# Fitting a nanobody to the RNA-binding protein KhpA

A protein surface built from helices, loops and β-strands poses several chemical problems at once. Its nonpolar side chains need a cover of matching shape, while its charges and backbone amides need partners to replace the water they lose. The RNA-binding protein KhpA presents such a surface, and the binder here is a nanobody (VHH).

Target sequence: MIADFVAQFAKLIASYPDDVRVEVKEGDETAEILLYANQSDIGKLIGKEGKMIGAIKTVISGCKAKDGMSYRINVEAIK

Starting nanobody: DVQLVESGGGLVQPGGSLRLSCAASGRTSSEGSMGWFRQAPGKEREFIGAILVKLGVTYYALSEKGRFTISRDNSKNTLYLQMNSLRPEDTAVYYCAAGRHQGTDESEFLYWGQGTLVTVSS

Here is the predicted structure of the unmutated complex.
Amino acid sequence: MIADFVAQFAKLIASYPDDVRVEVKEGDETAEILLYANQSDIGKLIGKEGKMIGAIKTVISGCKAKDGMSYRINVEAIK
Amino acid sequence: DVQLVESGGGLVQPGGSLRLSCAASGRTSSEGSMGWFRQAPGKEREFIGAILVKLGVTYYALSEKGRFTISRDNSKNTLYLQMNSLRPEDTAVYYCAAGRHQGTDESEFLYWGQGTLVTVSS
Repeated sequence: MIADFVAQFAKLIASYPDDVRVEVKEGDETAEILLYANQSDIGKLIGKEGKMIGAIKTVISGCKAKDGMSYRINVEAIK
Repeated sequence: DVQLVESGGGLVQPGGSLRLSCAASGRTSSEGSMGWFRQAPGKEREFIGAILVKLGVTYYALSEKGRFTISRDNSKNTLYLQMNSLRPEDTAVYYCAAGRHQGTDESEFLYWGQGTLVTVSS
């Protein structure tokens, strides 16, 4: 599951893994991945030059074969 | 050099909505980030959220619980902040900022606008 993969990946990076949650909201042509994390972990999840979140996006693109959907990632602090 | 000009601030009632704009001019970079900060009277400047220009990924601080949305129009080189369900505690000067890479701390943003005042009051 995309949500489980993103959550597991984020928990490995986060200083506060228990604050990590992932939700997926599917629209007609675009699915939105909502990655929630502790405020102090936002920078780590993005990574230098966006390389960490870019890697996550690349993997998600590979996992969505056939559905034709575009995925958008929003990273939000929950505490 | 990059110049940033905010607009769209003003007086709005609680529960209302407001859309701020930030026009960027000068030598902008697709590799950077653009974001919004705010500073309420007597408080430190607070990060709201930002977008990575190249990847299109947005990221947000906690404080608004999804009431604010950041977007960018690449053709106009303009950053937006859509604010919904406004509360009196959202009253602040809102700043647009641009940086080289991701960041949530103001020291990571190199260029700043002059700020636009948003007042949420009856």

All structures and outcomes come from computation, so a higher or lower affinity is a prediction and never a measurement. Residues are numbered sequentially along each chain, without an antibody numbering scheme. Each trial mutates the working design, the best nanobody so far, and is compared with it. The starting design has no reliable predicted placement on KhpA.

## Trial 1: H101→Q

H101→Q, in CDR3, leaves predicted affinity about the same. An imidazole gives way to an amide, and both can donate and accept hydrogen bonds. Neither design docks convincingly, so no contact explains the tie, and the working design keeps H101.

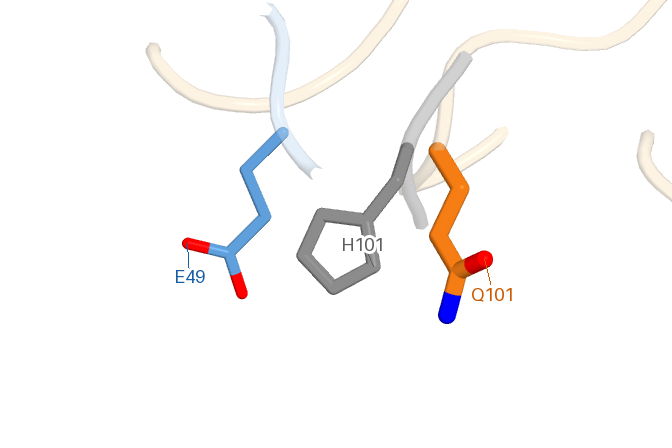
H101→Q is shown with target E49, the old side chain in gray, the new one in orange and the target in blue. Only one of the repeated predictions is pictured each time, with dashes for its possible hydrogen bonds; the text goes by what most predictions agree on, which may be fewer bonds.

## Trial 2: L52→S + T104→W

With L52→S + T104→W, computed binding goes down. CDR2 trades a hydrophobic side chain for a small hydroxyl, while CDR3 gains a bulky indole. The pose is uncertain before and after, and the loss cannot be assigned to either mutation.

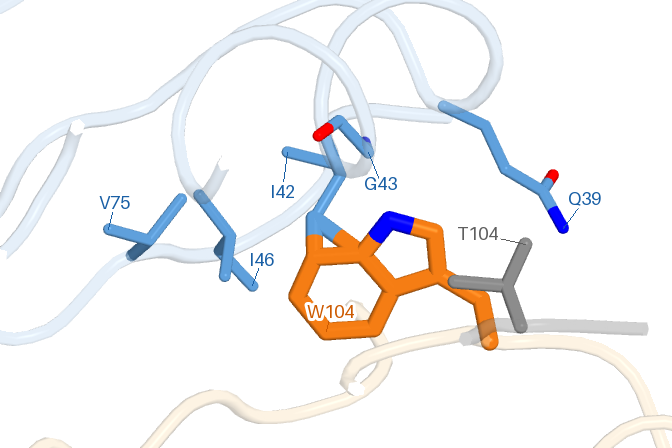
T104→W is shown with target Q39, I42, G43, I46 and V75.

## Trial 3: L55→T + T58→V

Predicted affinity is lower for L55→T + T58→V. Within CDR2, position 55 becomes shorter and more polar, and position 58 exchanges a hydroxyl for a methyl group. There is no dependable interface from which to read a cause.

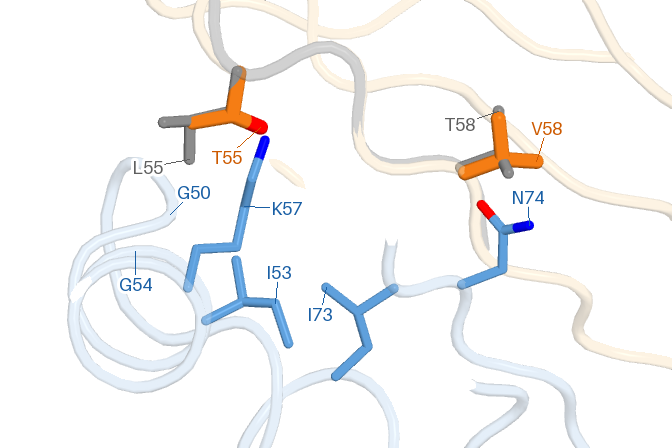
L55→T + T58→V appear with target G50, I53, G54, K57, I73 and N74.

## Trial 4: L55→H

L55→H lowers predicted affinity. As a single mutation, it shows that leucine is preferred to the more polar histidine at this CDR2 position, although the unsettled pose does not reveal why.

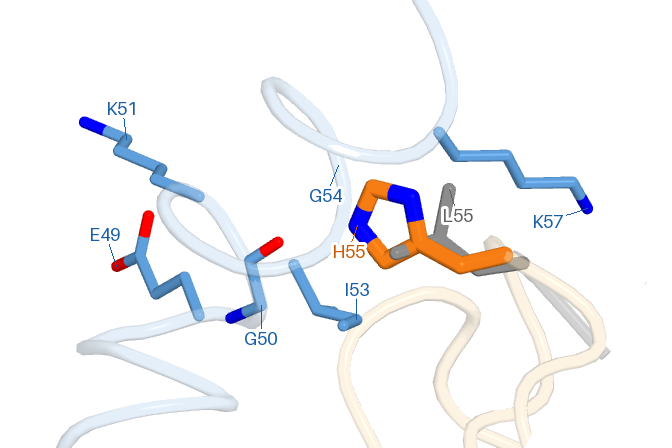
L55→H is drawn with target E49, G50, K51, I53, G54 and K57.

## Trial 5: V57→T + Y59→F

After V57→T + Y59→F, computed binding goes down. Both CDR2 mutations roughly preserve shape, one introducing a hydroxyl and the other removing one. Polarity may therefore matter, but no trustworthy contacts support that inference.

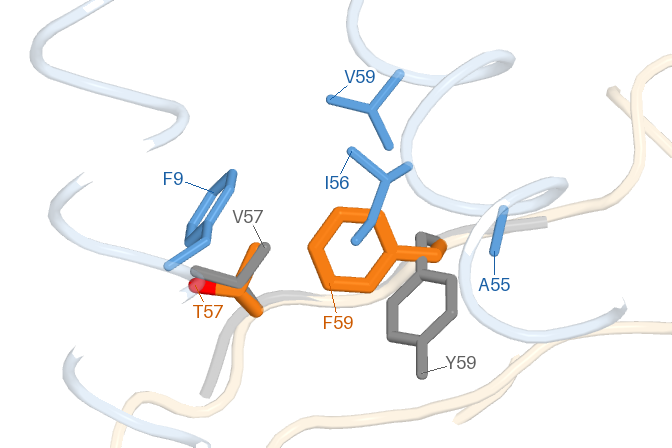
V57→T + Y59→F are shown with target F9, A55, I56 and V59, with the old binder laid onto the new pose.

## Trial 6: L55→K + Q102→M

L55→K + Q102→M gives a lower predicted affinity. The pair puts a positive charge in CDR2 and replaces a CDR3 amide with a thioether. The binding geometry remains unresolved, and the two effects cannot be separated.

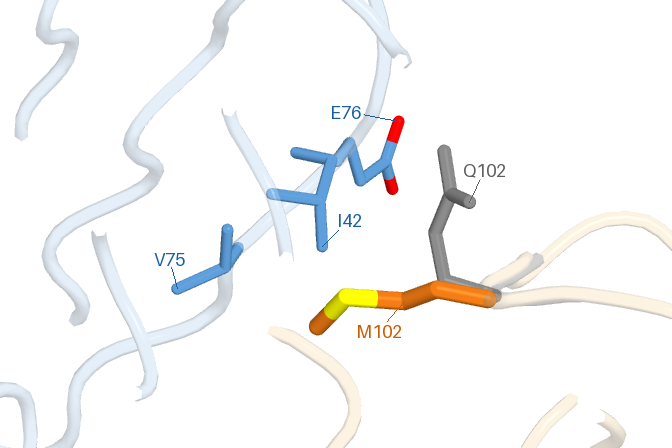
Q102→M appears with target I42, V75 and E76, with the old binder superimposed on the new pose.

## Trial 7: V57→L + Y59→M

Computed binding goes down with V57→L + Y59→M. Both CDR2 side chains are now hydrophobic, but position 57 loses its β-branch and position 59 its ring. Shape may count as well as hydrophobicity, though neither complex is modelled with confidence. The starting nanobody remains the working design.

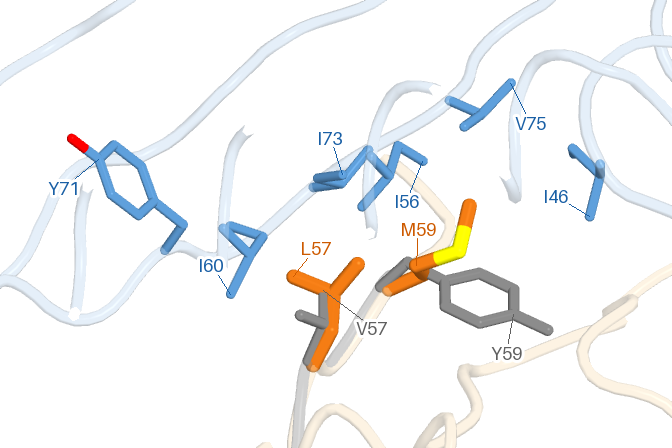
V57→L + Y59→M are drawn with target I46, I56, I60, Y71, I73 and V75, with the old binder overlaid on the new pose.

## Trial 8: L52→N + T58→A

For L52→N + T58→A, predicted affinity is lower. This is another loss involving a polar replacement for L52 in CDR2, which suggests a preference for a nonpolar residue there. Both cases involve a second mutation, however, and both lack a reliable pose.

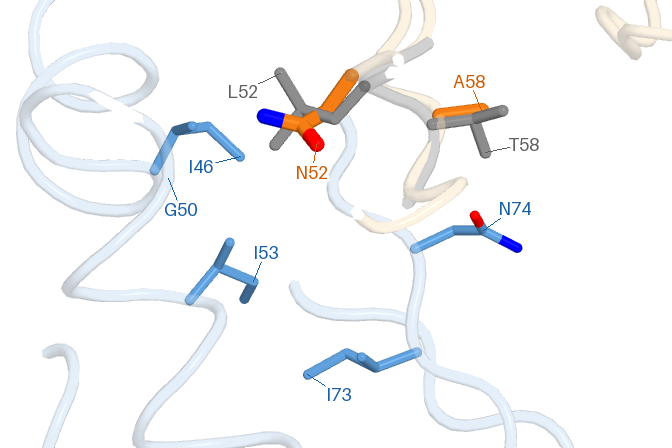
L52→N + T58→A are shown with target I46, G50, I53, I73 and N74.

## Trial 9: G56→D + T58→I

With G56→D + T58→I, computed binding goes up, and both mutations enter the working design. The nanobody now has a defined placement, with CDR2 against a target strand. Its D56 forms a salt bridge with target R72, and the backbone of I58 hydrogen-bonds to that of target V75.

A carboxylate complements arginine, and a β-branched residue suits an extended backbone. Threonine is also β-branched, so the new charge is a tempting explanation, but the trial does not isolate it.

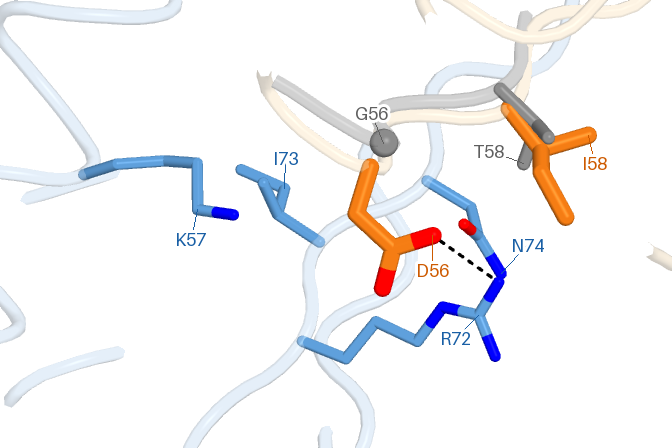
G56→D + T58→I appear with target K57, R72, I73 and N74.

## Trial 10: G103→T

Predicted affinity is much higher with G103→T, which is carried forward. Neither glycine nor threonine at this CDR3 position holds a lasting contact with KhpA, and the differences lie elsewhere. Binder Y59 now rests against target I42 and binder H101 hydrogen-bonds to target E49, while binder L55 loses contact with target G54.

Threonine allows far fewer backbone conformations than glycine. A plausible inference is that it steadies the loop in a shape that presents other residues to the target.

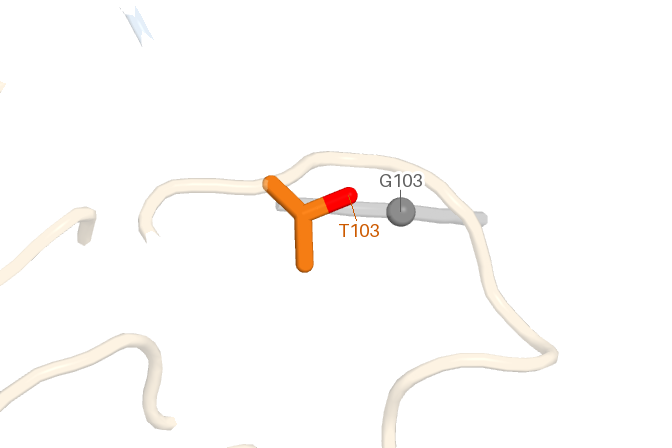
G103→T is shown with no target residue close enough to be drawn.

## Trial 11: V57→M + Q102→N

V57→M + Q102→N sends computed binding sharply down. Binder V57 lies against I53 and K57 of a target helix, whereas the longer methionine keeps I53, leaves K57 and reaches target I46 and V75.

In CDR3, Q102 leans on target E49 and makes hydrogen bonds involving backbone atoms with E49 and G50. Asparagine, one methylene shorter, keeps no stable contact, and the bond from binder H101 to E49 also disappears. Releasing this target loop is probably costly, but the methionine may share the blame.

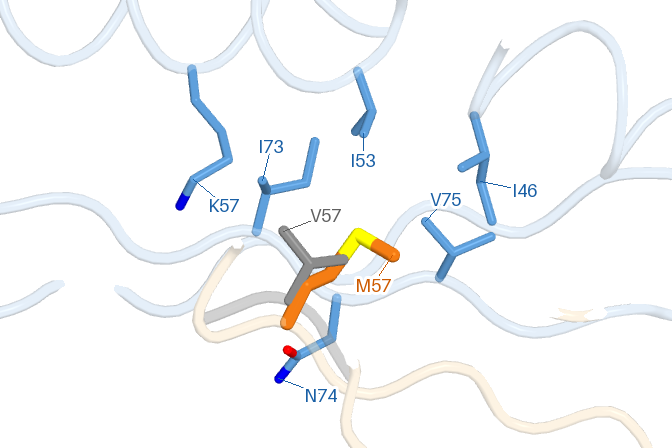
V57→M is drawn with target I46, I53, K57, I73, N74 and V75.

## Trial 12: D56→G + Y59→F

Predicted affinity is essentially unchanged by D56→G + Y59→F, and the working design stays as it is. In that design, D56 only grazes target K57, R72 and I73, so there may be little to lose when a glycine brushes target N74 instead. Phenylalanine covers the same nonpolar target residues as tyrosine: I42, V75 and A77. Unless the two effects cancel, both the carboxylate and the tyrosine hydroxyl are dispensable in this setting.

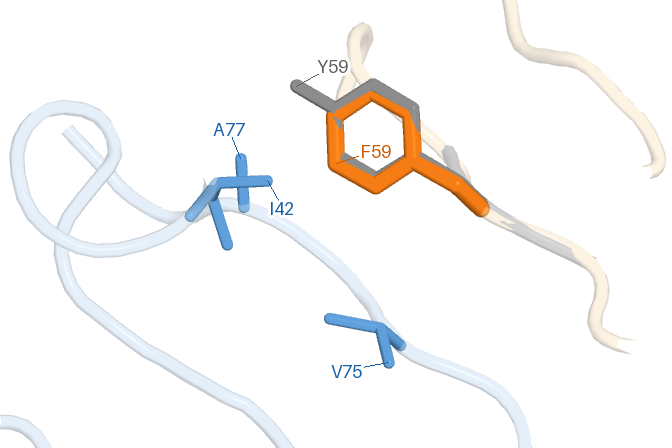
Y59→F is shown with target I42, V75 and A77.

## Trial 13: Q102→F

With Q102→F, predicted affinity is lower. The ring lies against target E49 and G50, but the hydrogen bonds that Q102 makes with them are lost, as is the bond from binder H101 to E49.

The effects spread beyond CDR3. Binder I58 loses its packing and hydrogen bond with target N74, while binder L52 gains target I46 and binder L62 gains target A77 and I78. The added nonpolar contact apparently fails to repay the lost polar interactions.

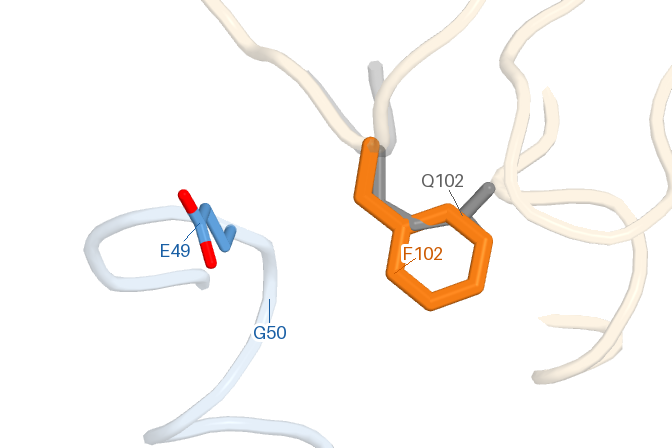
Q102→F appears with target E49 and G50.

## Trial 14: I58→T + T104→V

Computed binding goes up with I58→T + T104→V, and both are kept. I58 contacts target N74 and pairs with the backbone of V75. Threonine, the starting residue here, retains the V75 pairing, adds a backbone bond to target I73 and hydrogen-bonds to target R72. Nearby, binder V57 gains contact with target I73, and framework residue Y60 with target N74.

In CDR3, T104 sits against target I46, whereas valine only skims I42 and I46. Closer strand pairing is thus a plausible source of the gain, although neither mutation is tested alone.

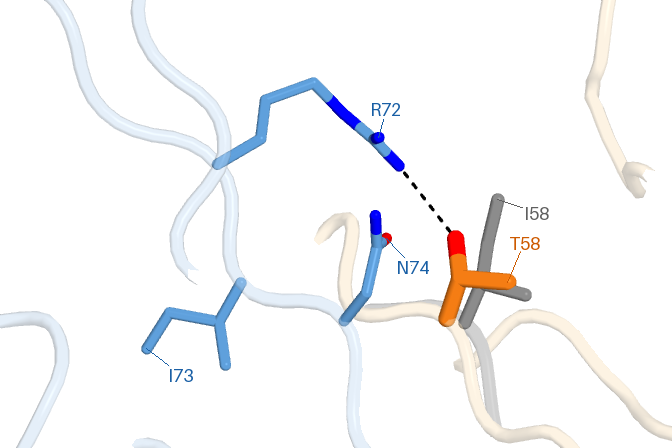
I58→T is drawn with target R72, I73 and N74.

## Trial 15: V57→H

V57→H makes predicted affinity far lower. Valine nestles against target I53 and I73, bridging helix and strand, and with histidine the nanobody can no longer be placed reliably. A larger, polar ring probably fits poorly between these aliphatic side chains.

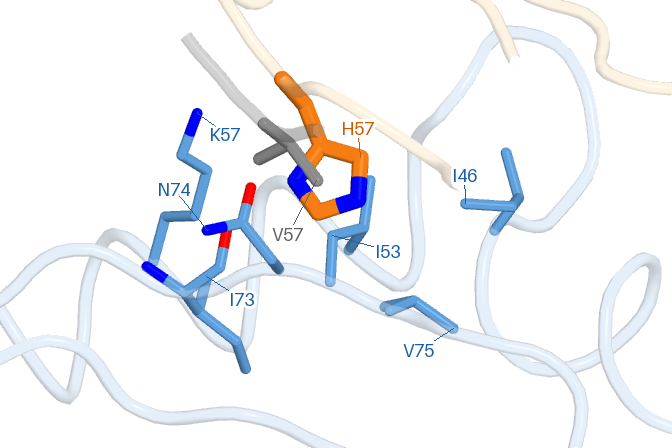
V57→H is shown with target I46, I53, K57, I73, N74 and V75.

## Trial 16: D56→W + H101→Y

After D56→W + H101→Y, computed binding goes down. In this working design, D56 lies against target R72 and forms a salt bridge with it, whereas tryptophan makes only glancing contact with target K57, R72 and I73. Y101 still touches target E49 but lacks the histidine's hydrogen bond. Each mutation removes a polar interaction, and either or both could explain the loss.

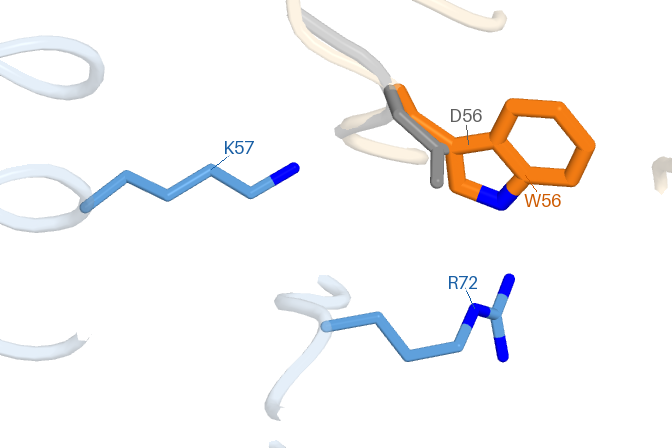
D56→W appears with target K57 and R72.

## The best design

The best design is that of trial 14, with a confidently modelled interface and a much higher predicted affinity than the start. It carries G56→D + G103→T + T104→V, position 58 having returned to threonine.

Final nanobody: DVQLVESGGGLVQPGGSLRLSCAASGRTSSEGSMGWFRQAPGKEREFIGAILVKLDVTYYALSEKGRFTISRDNSKNTLYLQMNSLRPEDTAVYYCAAGRHQTVDESEFLYWGQGTLVTVSS

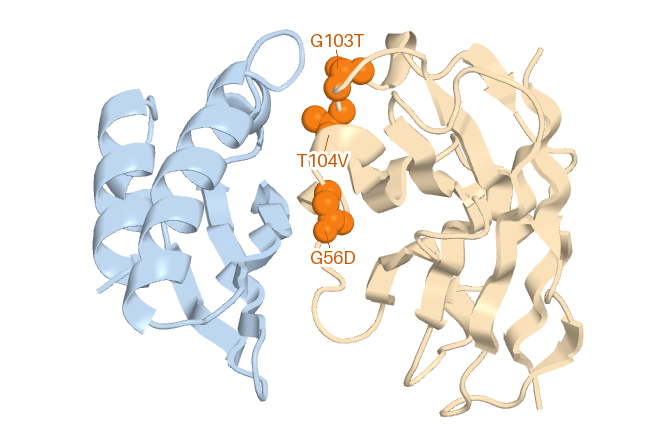
The final complex is shown with the target in pale blue, the binder in pale orange and the side chains that differ from the start as orange spheres.

## What KhpA wants from a binder

The predictions favor a binder that pairs with the target's strand. T58 and Y60 supply backbone hydrogen bonds to target I73, V75 and A77, while T58 and D56 offer polar partners to target R72. Aspartate suits position 56, although its salt bridge is not present in every favorable design.

Beside this strand, the models favor nonpolar side chains of matching size. Binder L52 meets target I46, L55 meets target G50, and an aromatic ring at 59 covers target I42, V75 and A77. Position 57 appears to need a compact valine: histidine alone is very costly, and every pair containing threonine, leucine or methionine there also loses.

At the target's E49–G50 loop, the predictions favor hydrogen bonding through binder H101 and Q102, followed by threonine rather than glycine at 103, probably for loop shape. They argue against adding bulk or polarity at 57, and against exchanging the interface's hydrogen bonds for larger hydrophobic side chains.